# An antibody Fv against the charged helical surface of CbpM

This site on the Providencia chaperone-modulator protein CbpM mixes acidic and basic side chains with hydrophobic patches, spread over helices and loops. A binder has to cover the nonpolar surface while making up for the water it strips from nearby polar groups. Nothing here is measured: structures and binding outcomes alike are computational predictions.

Target sequence: MEQFAPLTIVDFCVHTGLIEDELYEIVGLGIVQPIEMNNQWLFDEQSIIIVKRAVRLYHELEIDWPGIAMAINLLDQNEILRRENEILRLQLGRFID

Starting Fv: VH: QVQLQQSGAELVKPGASVKISCKASGVDFTSHFINWVKQRPGKGLEWIGQITPGSGHTNYNGKFKGKATLTADKSSSTAYMQLSSLSSEDSAVYFCARRLRSGSGGLKDYWGQGTSVTVSS VL: DIQMTQTTSSLSASLGDRVTISCRASQDIDDFLNWYQQKPDGTVKLLIYYADRLQSGVPSRFSGSGSGTDYSLTISNLEQEDIATYFCQQDLGLTWTFGGGTKLEIK

Predicted complex (target, then binder):
Amino acid sequence: MEQFAPLTIVDFCVHTGLIEDELYEIVGLGIVQPIEMNNQWLFDEQSIIIVKRAVRLYHELEIDWPGIAMAINLLDQNEILRRENEILRLQLGRFID
Amino acid sequence: QVQLQQSGAELVKPGASVKISCKASGVDFTSHFINWVKQRPGKGLEWIGQITPGSGHTNYNGKFKGKATLTADKSSSTAYMQLSSLSSEDSAVYFCARRLRSGSGGLKDYWGQGTSVTVSS
Amino acid sequence: DIQMTQTTSSLSASLGDRVTISCRASQDIDDFLNWYQQKPDGTVKLLIYYADRLQSGVPSRFSGSGSGTDYSLTISNLEQEDIATYFCQQDLGLTWTFGGGTKLEIK
């Protein structure tokens, strides 16, 4: 598995299109979790993916960042429930036939 | 007006190295990154890697680690790609491409004209 | 690694036709899918980003659609200048992957 050097705030903003104030808000809302090292935030590729998805939702839903944070949480919980439902249906299928 | 000007065609021998330049004009230095793309004759596009000019941060396609080295000179707004240990498989046109992302997720791309590298013995 | 597949490598159509070019990703790329045009002279140009957003200066006869793993580029009212090779490209994370391209020719 290849890894690249973690991104600083400046590089992360370049790749995501955020301004720094937005990044601070998104981190404060828990949408993305930086790696804290020597009083500096660092971001990995997963953080890029998380934030790009959040920015896309922000653009599509036209609601504020706290609303996006709630939407992301609900979408994640929906996916967990859908996966649990699929597992239960497969288990029931074994008993029906 | 954003323009990317690449260095001229290269004819090189196997085993040698070559360094291609990509000079950007009309850019906001803090808001973009430069990608490099390979296209062999009659083939598709293959991503080599990217560099953020401000910091020099790079990210490579694993296939090109050890083959390509990306650098940038902030003062001249020029990005460079060095290709080492050249073989016939490296004969291709190489593009640089600048990508700009806005805060609302907008995207703009600008591509250089391409640099032809021919490796022949 | 995310693989991008364009199963149609070559397509012929008549002026005025509507054509659709398909692209499939090996995993969900959440609409981080771009379409590029490469003219016969080698010039590369971004047409569509975020699956369906038309780039500034691109004619409205170009449109994008799709989600998840399946994406399409549609060209309505085909014109002579649309002779080109069309590539899809994913940029979900920091890496780029291009499809193999679909060459469009006009009969």
């Amino acid at each position: 598995m290849e890894q690249f050097a973690p991104l600083t705030i400046v590089d992360f903003c370049v790749h995501t299109g955020l301004i720094e104030d937005e990044l601070y808000e998104i981190v404060g809302l828990g949408i993305v979790q930086p790696i804290e090292m020597n009083n500096q935030w660092l971001f990995d590729e997963q953080s890029i993916i998380i934030v790009k998805r959040a920015v896309r939702l922000y653009h599509e839903l036209e609601i504020d960042w706290p609303g996006i944070a709630m939407a992301i949480n609900l979408l994640d919980q929906n996916e967990i429930l859908r996966r649990e439902n699929e597992i239960l249906r497969l288990q029931l299928g074994r008993f029906i036939d | 007006q954003v323009q990317l000007q690449q260095s001229g065609a290269e004819l090189v021998k196997p085993g040698a190295s070559v360094k291609i330049s990509c000079k950007a004009s009309g850019v906001d230095f803090t808001s973009h990154f430069i990608n490099w793309v390979k296209q062999r004759p009659g083939k598709g596009l293959e991503w080599i890697g990217q560099i953020t000019p401000g910091s020099g941060h790079t990210n490579y396609n694993g296939k090109f680690k050890g083959k390509a080295t990306l650098t940038a000179d902030k003062s001249s707004s020029t990005a460079y790609m060095q290709l080492s240990s050249l073989s016939s498989e490296d004969s291709a046109v190489y593009f640089c491409a600048r990508r700009l992302r806005s805060g609302s997720g907008g995207l703009k791309d600008y591509w250089g004209q391409g640099t032809s590298v021919t490796v022949s013995s | 690694d995310i693989q991008m597949t364009q199963t149609t490598s070559s397509l012929s159509a008549s002026l005025g036709d509507r054509v659709t070019i398909s692209c499939r990703a090996s995993q969900d790329i959440d609409d981080f899918l771009n379409w590029y045009q490469q003219k016969p002279d080698g010039t590369v140009k971004l047409l569509i980003y975020y699956a369906d957003r038309l780039q500034s200066g691109v004619p409205s006869r170009f449109s994008g659609s799709g989600s998840g793993t399946d994406y399409s580029l549609t060209i309505s009212n085909l014109e002579q200048e649309d002779i080109a090779t069309y590539f899809c490209q994913q940029d979900l994370g920091l890496t780029w992957t291009f499809g193999g391209g679909t060459k469009l020719e006009i009969k």

Binder residues always carry VH or VL, and all others belong to the target. Numbering is sequential along each chain, not by an antibody scheme. Each round is compared with the parent, the best design up to that point.

## The basic helix and the surface around His15

In round 1, incorporating VL Arg53 to Lys and VL Leu92 to Lys is predicted to leave affinity about the same. VL Lys53 grazes Glu60 as the arginine does, and VL Lys92 keeps the leucine's contact with Ile49, plausibly through its hydrocarbon stem. VL Tyr50 gains contact with Arg56, while VL Asp30 loses its salt bridge to the target's Arg53. Neither swap is kept.

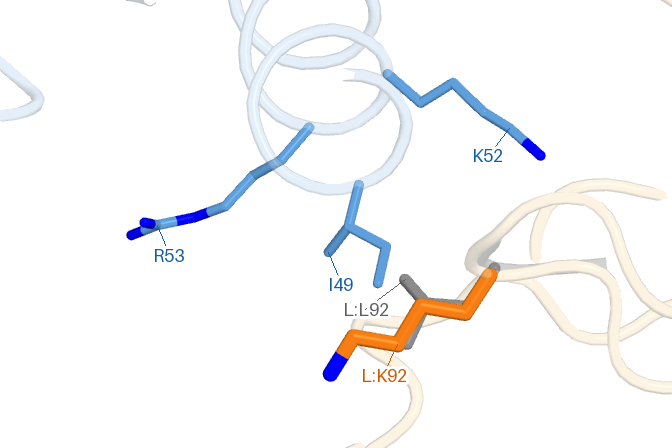
VL Leu92 to Lys beside target Ile49, Lys52 and Arg53, with the old side chain gray, the new one orange and target residues blue. Throughout, dashed lines are the polar contacts of just the one model drawn; the text goes by what most predictions agree on, which may be fewer bonds.

If the parent is edited by VH Arg101 to Phe, as in round 2, it is expected to bind more strongly. The arginine hydrogen-bonds to the His15 backbone and rests on Thr16, but holds a positive charge near Lys52. Phenylalanine gives up that bond and lies across His15, Thr16 and Gly17, and VL Tyr50 again meets Arg56. Broader packing and less repulsion may both help in this setting. VH Phe101 is carried forward.

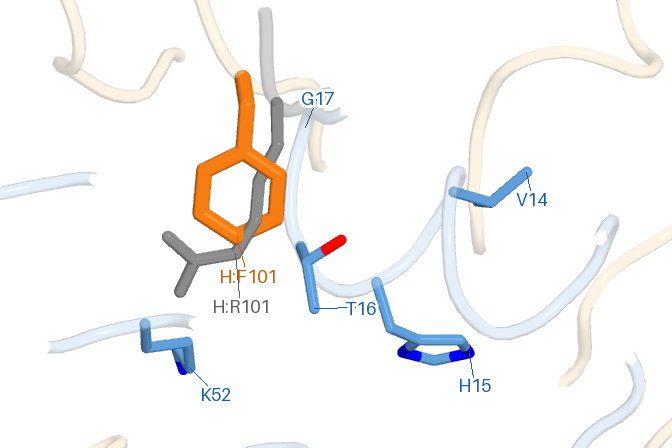
VH Arg101 to Phe, with target His15, Thr16, Gly17 and Lys52.

Think of round 3, VL Tyr50 to Gly, VL Asp91 to Lys and VL Gly93 to Arg, as a large predicted downgrade. In the parent, VL Tyr50 leans on Arg56, and the backbones of VL Asp91 and VL Gly93 hydrogen-bond to Lys52. The variant cannot be placed reliably, so its contacts are unknown. Adding positive charges beside Lys52 is a plausible cause, though no swap is isolated. The parent stands.

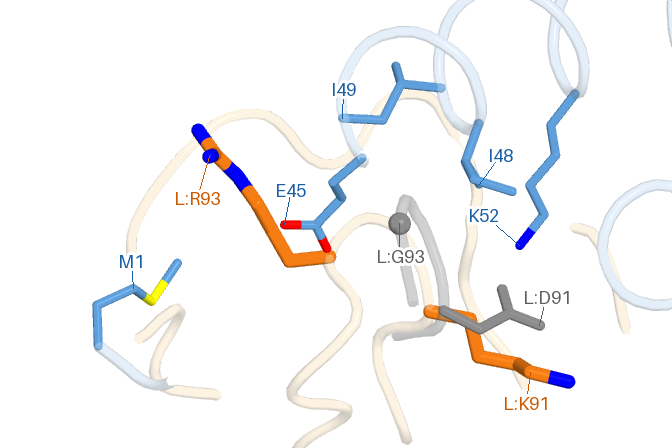
VL Gly93 to Arg and VL Asp91 to Lys, laid onto the parent's pose near target Glu45, Ile49 and Lys52.

In round 4, predicted binding with VH Gly105 to Asn, VL Gly93 to Lys and VL Leu94 to Trp worsens sharply. VL Lys93 loses the backbone bond to Lys52 and only brushes Glu45 and Ile49. VL Trp94 covers the same patch as leucine (Phe4, Leu7, His15, Glu45 and Ile48) but drops the backbone bond to Glu45. VH Asn105 finds no steady partner. The larger side chains may displace the CDR-L3 backbone, and all three swaps are dropped.

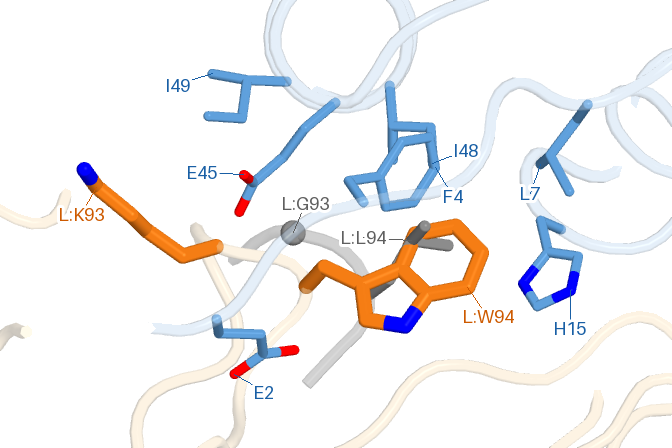
VL Leu94 to Trp and VL Gly93 to Lys, with target Phe4, Leu7, His15, Glu45 and Ile48.

## CDR-H2 and the target's N-terminal stretch

Incorporating VH Ser55 to Arg, VL Tyr50 to Glu and VL Leu92 to Ile in round 5 is predicted to reduce affinity. On charge alone, VH Arg55 might pair with Asp11 and VL Glu50 with Arg56, but neither salt bridge forms. The arginine trades serine's hydrogen bond to Asp11 for contact with Thr8, and the glutamate hardly reaches Arg56. VL Ile92 stays on Ile49, while VH Phe101 slips off Thr16 and Gly17. The parent is unchanged.

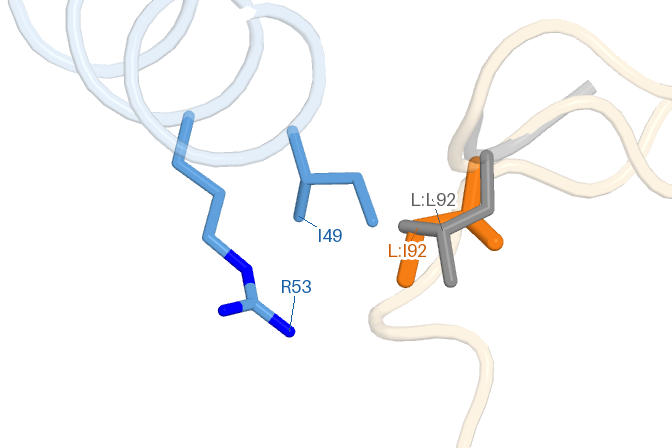
VL Leu92 to Ile, with target Ile49 and Arg53.

With VH Ser55 to Ala alone, in round 6, the Fv is expected to bind less strongly. Alanine has no hydroxyl, and the hydrogen bond to Asp11 disappears. VH Thr52 moves against Asp11, and VL Leu94 loses Leu7. Together with round 5, this suggests that a small polar partner suits Asp11, and the serine stays.

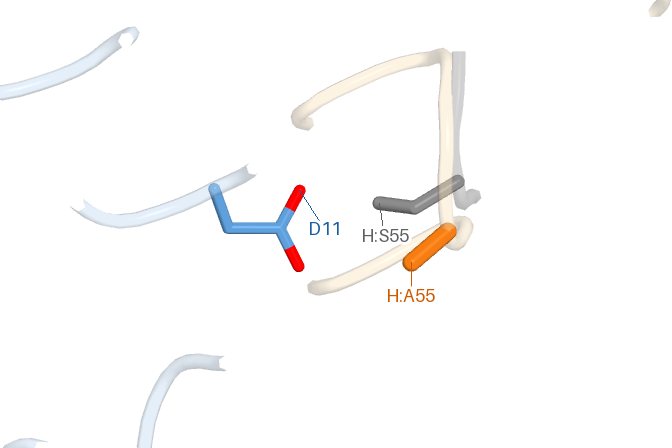
VH Ser55 to Ala beside target Asp11.

Round 7, VH Asn59 to Phe, amounts to a predicted downgrade. Both side chains lie against Phe4, so the ring reaches no new partner. VH Gln50 gains a hydrogen bond to His15, while VL Tyr50 leaves Arg56. These contacts do not clearly explain the result, and the swap is set aside.

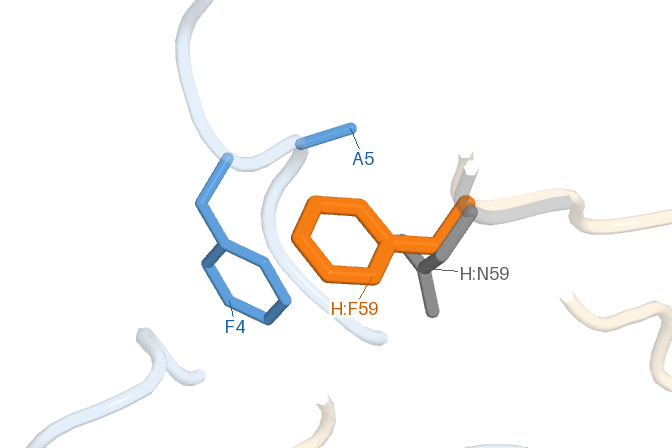
VH Asn59 to Phe, with target Phe4 and Ala5.

## Around Phe4, His15 and Lys52

In round 8, modelled binding with VL Phe32 to Gln and VL Thr95 to Tyr improves. VL Gln32 keeps contact with Lys52 but releases the target's Arg53. VL Tyr95 stays on Phe4 and adds a backbone hydrogen bond to Glu45, and VH Trp47 also closes on Phe4. These gains may outweigh the salt bridges lost from VL Asp30 and VL Asp31, though this round cannot divide the credit. Both swaps enter the parent.

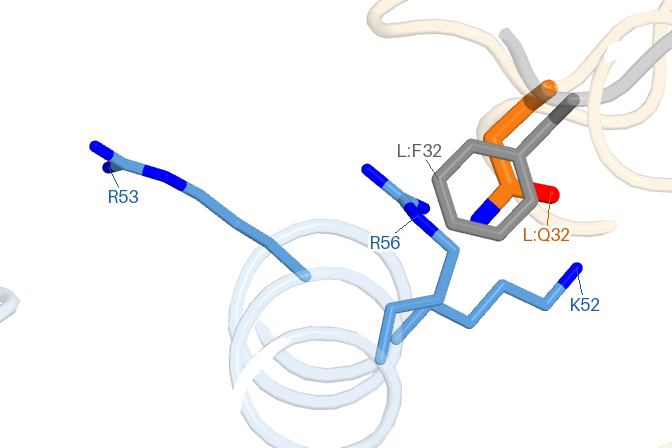
VL Phe32 to Gln, with target Lys52, Arg53 and Arg56.

Incorporating VH His57 to Asn and VL Leu94 to Phe in round 9 is predicted to reduce affinity greatly. The histidine sits against Ala5, Leu7 and Asp11, which the smaller asparagine only skims. VL Phe94 keeps the backbone bond to Glu45 and gains Leu7, but loses His15. Either the missing ring at VH 57 or a poorer fit at VL 94 could be responsible. Neither swap is retained.

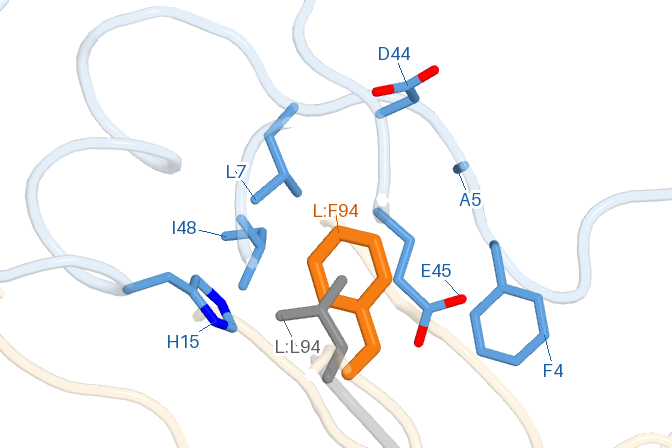
VL Leu94 to Phe among target Phe4, Leu7, His15, Glu45 and Ile48.

If VH Phe101 is returned to Arg, as in round 10, the Fv is expected to bind about as strongly. Arginine recovers its hydrogen bond to the His15 backbone and touches Thr16 and Lys52, despite the like charge. VL Asp31 regains its salt bridge to Arg56, while VL Tyr95 loses its bond to Glu45. The advantage of phenylalanine in round 2 thus seems to depend on the surrounding interface. The parent keeps VH Phe101.

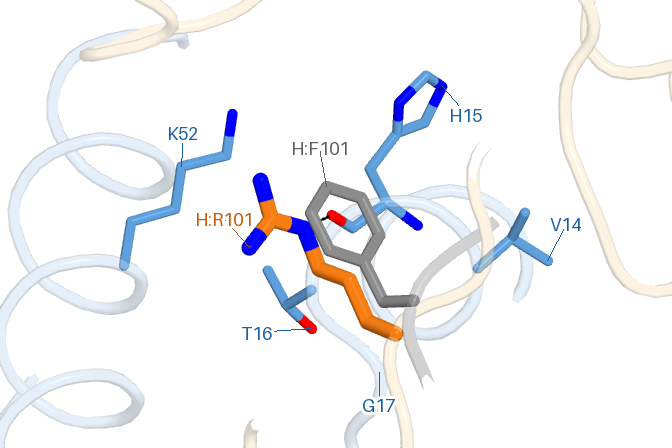
VH Phe101 to Arg, with target His15, Thr16, Gly17 and Lys52.

Think of round 11, VH Phe33 to Tyr with VL Asp91 to Thr, as a severe downgrade to predicted binding. In the parent, VH Phe33 covers Val14 and His15, and the VL Asp91 backbone bonds to Lys52. No trustworthy complex emerges for the variant. The added hydroxyl may crowd a snug contact, or Lys52 may need the nearby negative charge, but both ideas are conjecture. The swaps are discarded.

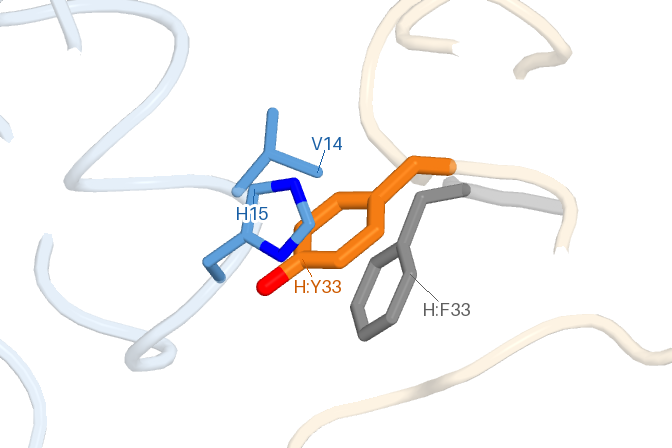
VH Phe33 to Tyr, laid onto the parent's pose beside target Val14 and His15.

## The CDR-H3 edge, the Leu7 patch and the Lys52 contacts

In round 12, computed binding with VH His57 to Tyr, VH Gly103 to Ser and VH Gly105 to Asp improves. VH Tyr57 preserves the histidine's packing and adds a hydrogen bond to the Ala5 backbone. Where glycine only grazes His59, VH Ser103 bonds backbone to backbone with Gly17, hydrogen-bonds to Glu22 and rests against Tyr58. VH Asp105 makes little contact, and the backbone bond to His59 passes from that position to VH Ser104. All three swaps are carried forward, their separate contributions unresolved.

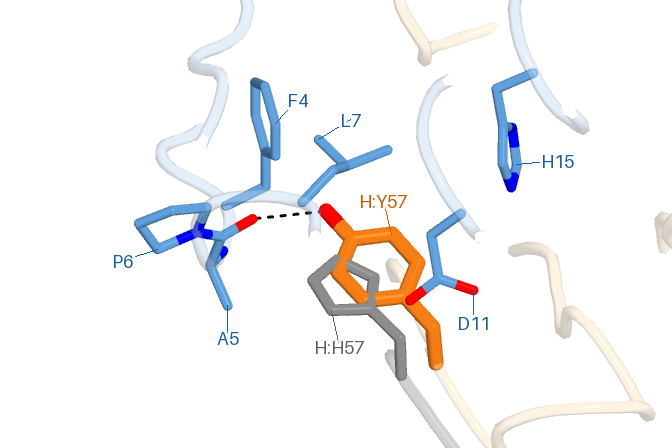
VH His57 to Tyr, with target Ala5, Leu7 and Asp11.

Incorporating VH Ser102 to Thr, VL Asp91 to Ile and VL Gly93 to Met in round 13 is predicted to cut affinity steeply. The parent's VH Ser102 scarcely meets Gly17, whereas both VL residues hold Lys52 through their backbones, and VL Asp91 now forms a salt bridge with it too. The variant has no dependable placement. Bulky nonpolar groups probably spoil the polar setting around Lys52, and the parent remains.

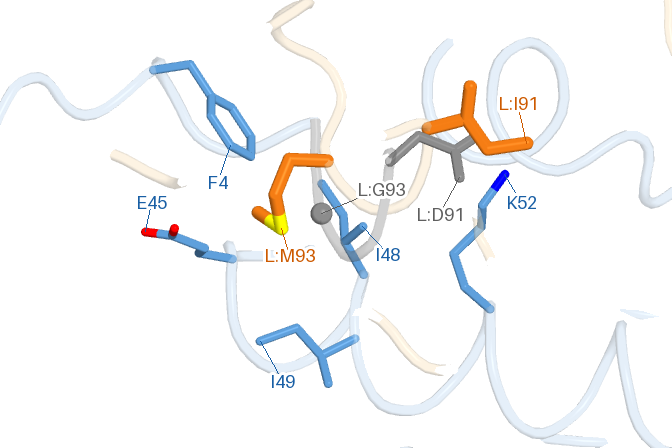
VL Gly93 to Met and VL Asp91 to Ile, with target Glu45, Ile48, Ile49 and Lys52.

If the parent takes VH Tyr57 to Phe, VH Ser103 to Asn and VH Ser104 to Pro, as in round 14, it is expected to bind less strongly. VH Phe57 still covers Leu7 and Asp11 but, lacking the hydroxyl, makes no bond to Ala5. VH Asn103 loses Gly17, Glu22 and Tyr58. VH Pro104, which restricts the backbone and has no amide hydrogen, loses the bond to His59. Any of these losses could matter, and none of the swaps is kept.

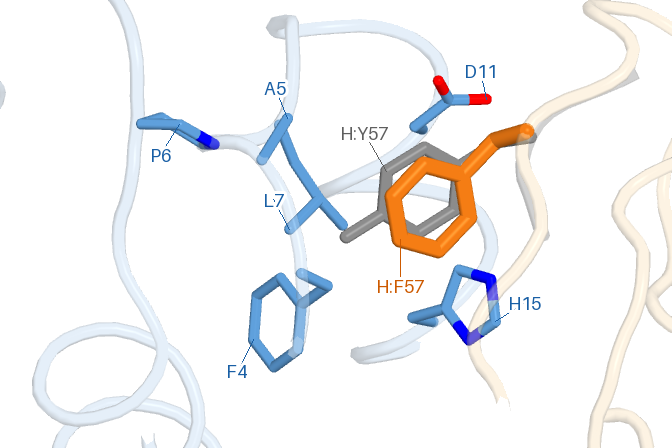
VH Tyr57 to Phe, with target Phe4, Ala5, Leu7 and Asp11.

Round 15, VH Tyr57 to Ile with VH Ser103 to Val, counts as a predicted downgrade. Isoleucine retains only Leu7. Valine finds nonpolar contact with Leu18, Val55 and Tyr58 and takes over the backbone bond to His59 from VH Ser104, but forfeits the bonds to Gly17 and Glu22. The new packing apparently does not repay what the two positions lose, so the parent stands.

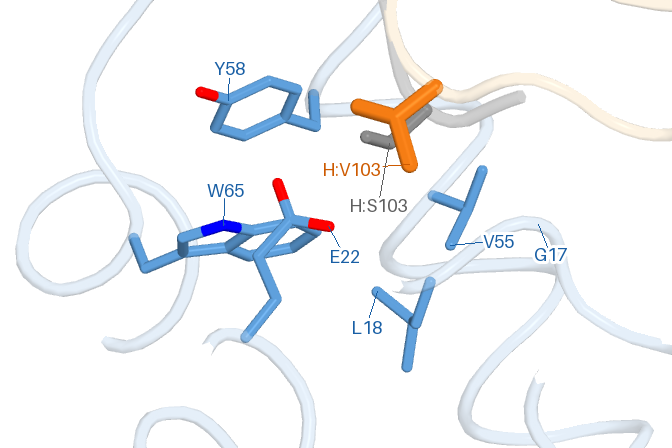
VH Ser103 to Val, with target Gly17, Leu18, Glu22, Val55 and Tyr58.

In round 16, predicted binding with VL Gln32 to Phe worsens. In this parent the glutamine hydrogen-bonds to the Lys52 backbone. Phenylalanine spreads over target Lys52, Arg53 and Arg56 but cannot make that bond, and VL Asp91 loses its salt bridge to Lys52. This lone reversal supports glutamine in the present context, probably for the polar contacts it allows, and VL Gln32 stays.

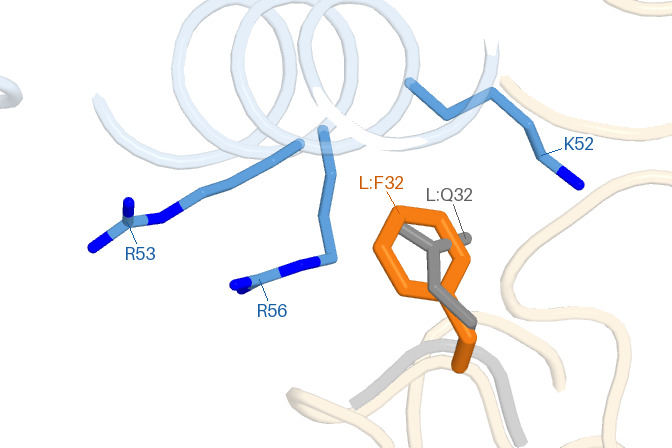
VL Gln32 to Phe, with target Lys52, Arg53 and Arg56.

## The whole interface

The best design is the one from round 12, with a confidently modelled interface and far better predicted binding than the start. It carries VH His57 to Tyr, VH Arg101 to Phe, VH Gly103 to Ser, VH Gly105 to Asp, VL Phe32 to Gln and VL Thr95 to Tyr.

Final Fv: VH: QVQLQQSGAELVKPGASVKISCKASGVDFTSHFINWVKQRPGKGLEWIGQITPGSGYTNYNGKFKGKATLTADKSSSTAYMQLSSLSSEDSAVYFCARRLFSSSDGLKDYWGQGTSVTVSS VL: DIQMTQTTSSLSASLGDRVTISCRASQDIDDQLNWYQQKPDGTVKLLIYYADRLQSGVPSRFSGSGSGTDYSLTISNLEQEDIATYFCQQDLGLYWTFGGGTKLEIK

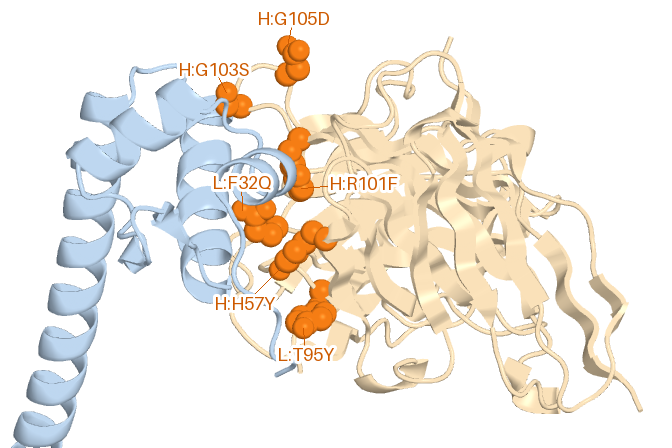
The final complex, with the target pale blue, the binder pale orange and side chains that differ from the start as orange spheres.

The predictions favor a polar setting for Lys52: an acid at VL 91, glycine at VL 93 and an amide at VL 32. Every variant that replaces VL Asp91 or VL Gly93 fares far worse, although always alongside other swaps. Nearby, VL Asp30 and VL Asp31 pair with Arg56.

On the nonpolar surface, they favor leucine at VL 94 against Phe4, His15 and Ile48, with VL Tyr95 beside Phe4 and VH Phe33 over Val14 and His15. Hydroxyl-bearing residues suit the flanks: VH Ser55 for Asp11, VH Tyr57 for the Ala5 backbone and VH Ser103 for Glu22. VL 92 appears to tolerate lysine, and the preference for phenylalanine at VH 101 depends on context.

The changes to avoid, on these predictions, are basic or bulky residues at VL 91 and VL 93, aromatic rings at VH 59 and probably VL 94, and swaps that give up the hydrogen bonds at VH 55, VH 57, VH 103 or VL 32 for nonpolar contact.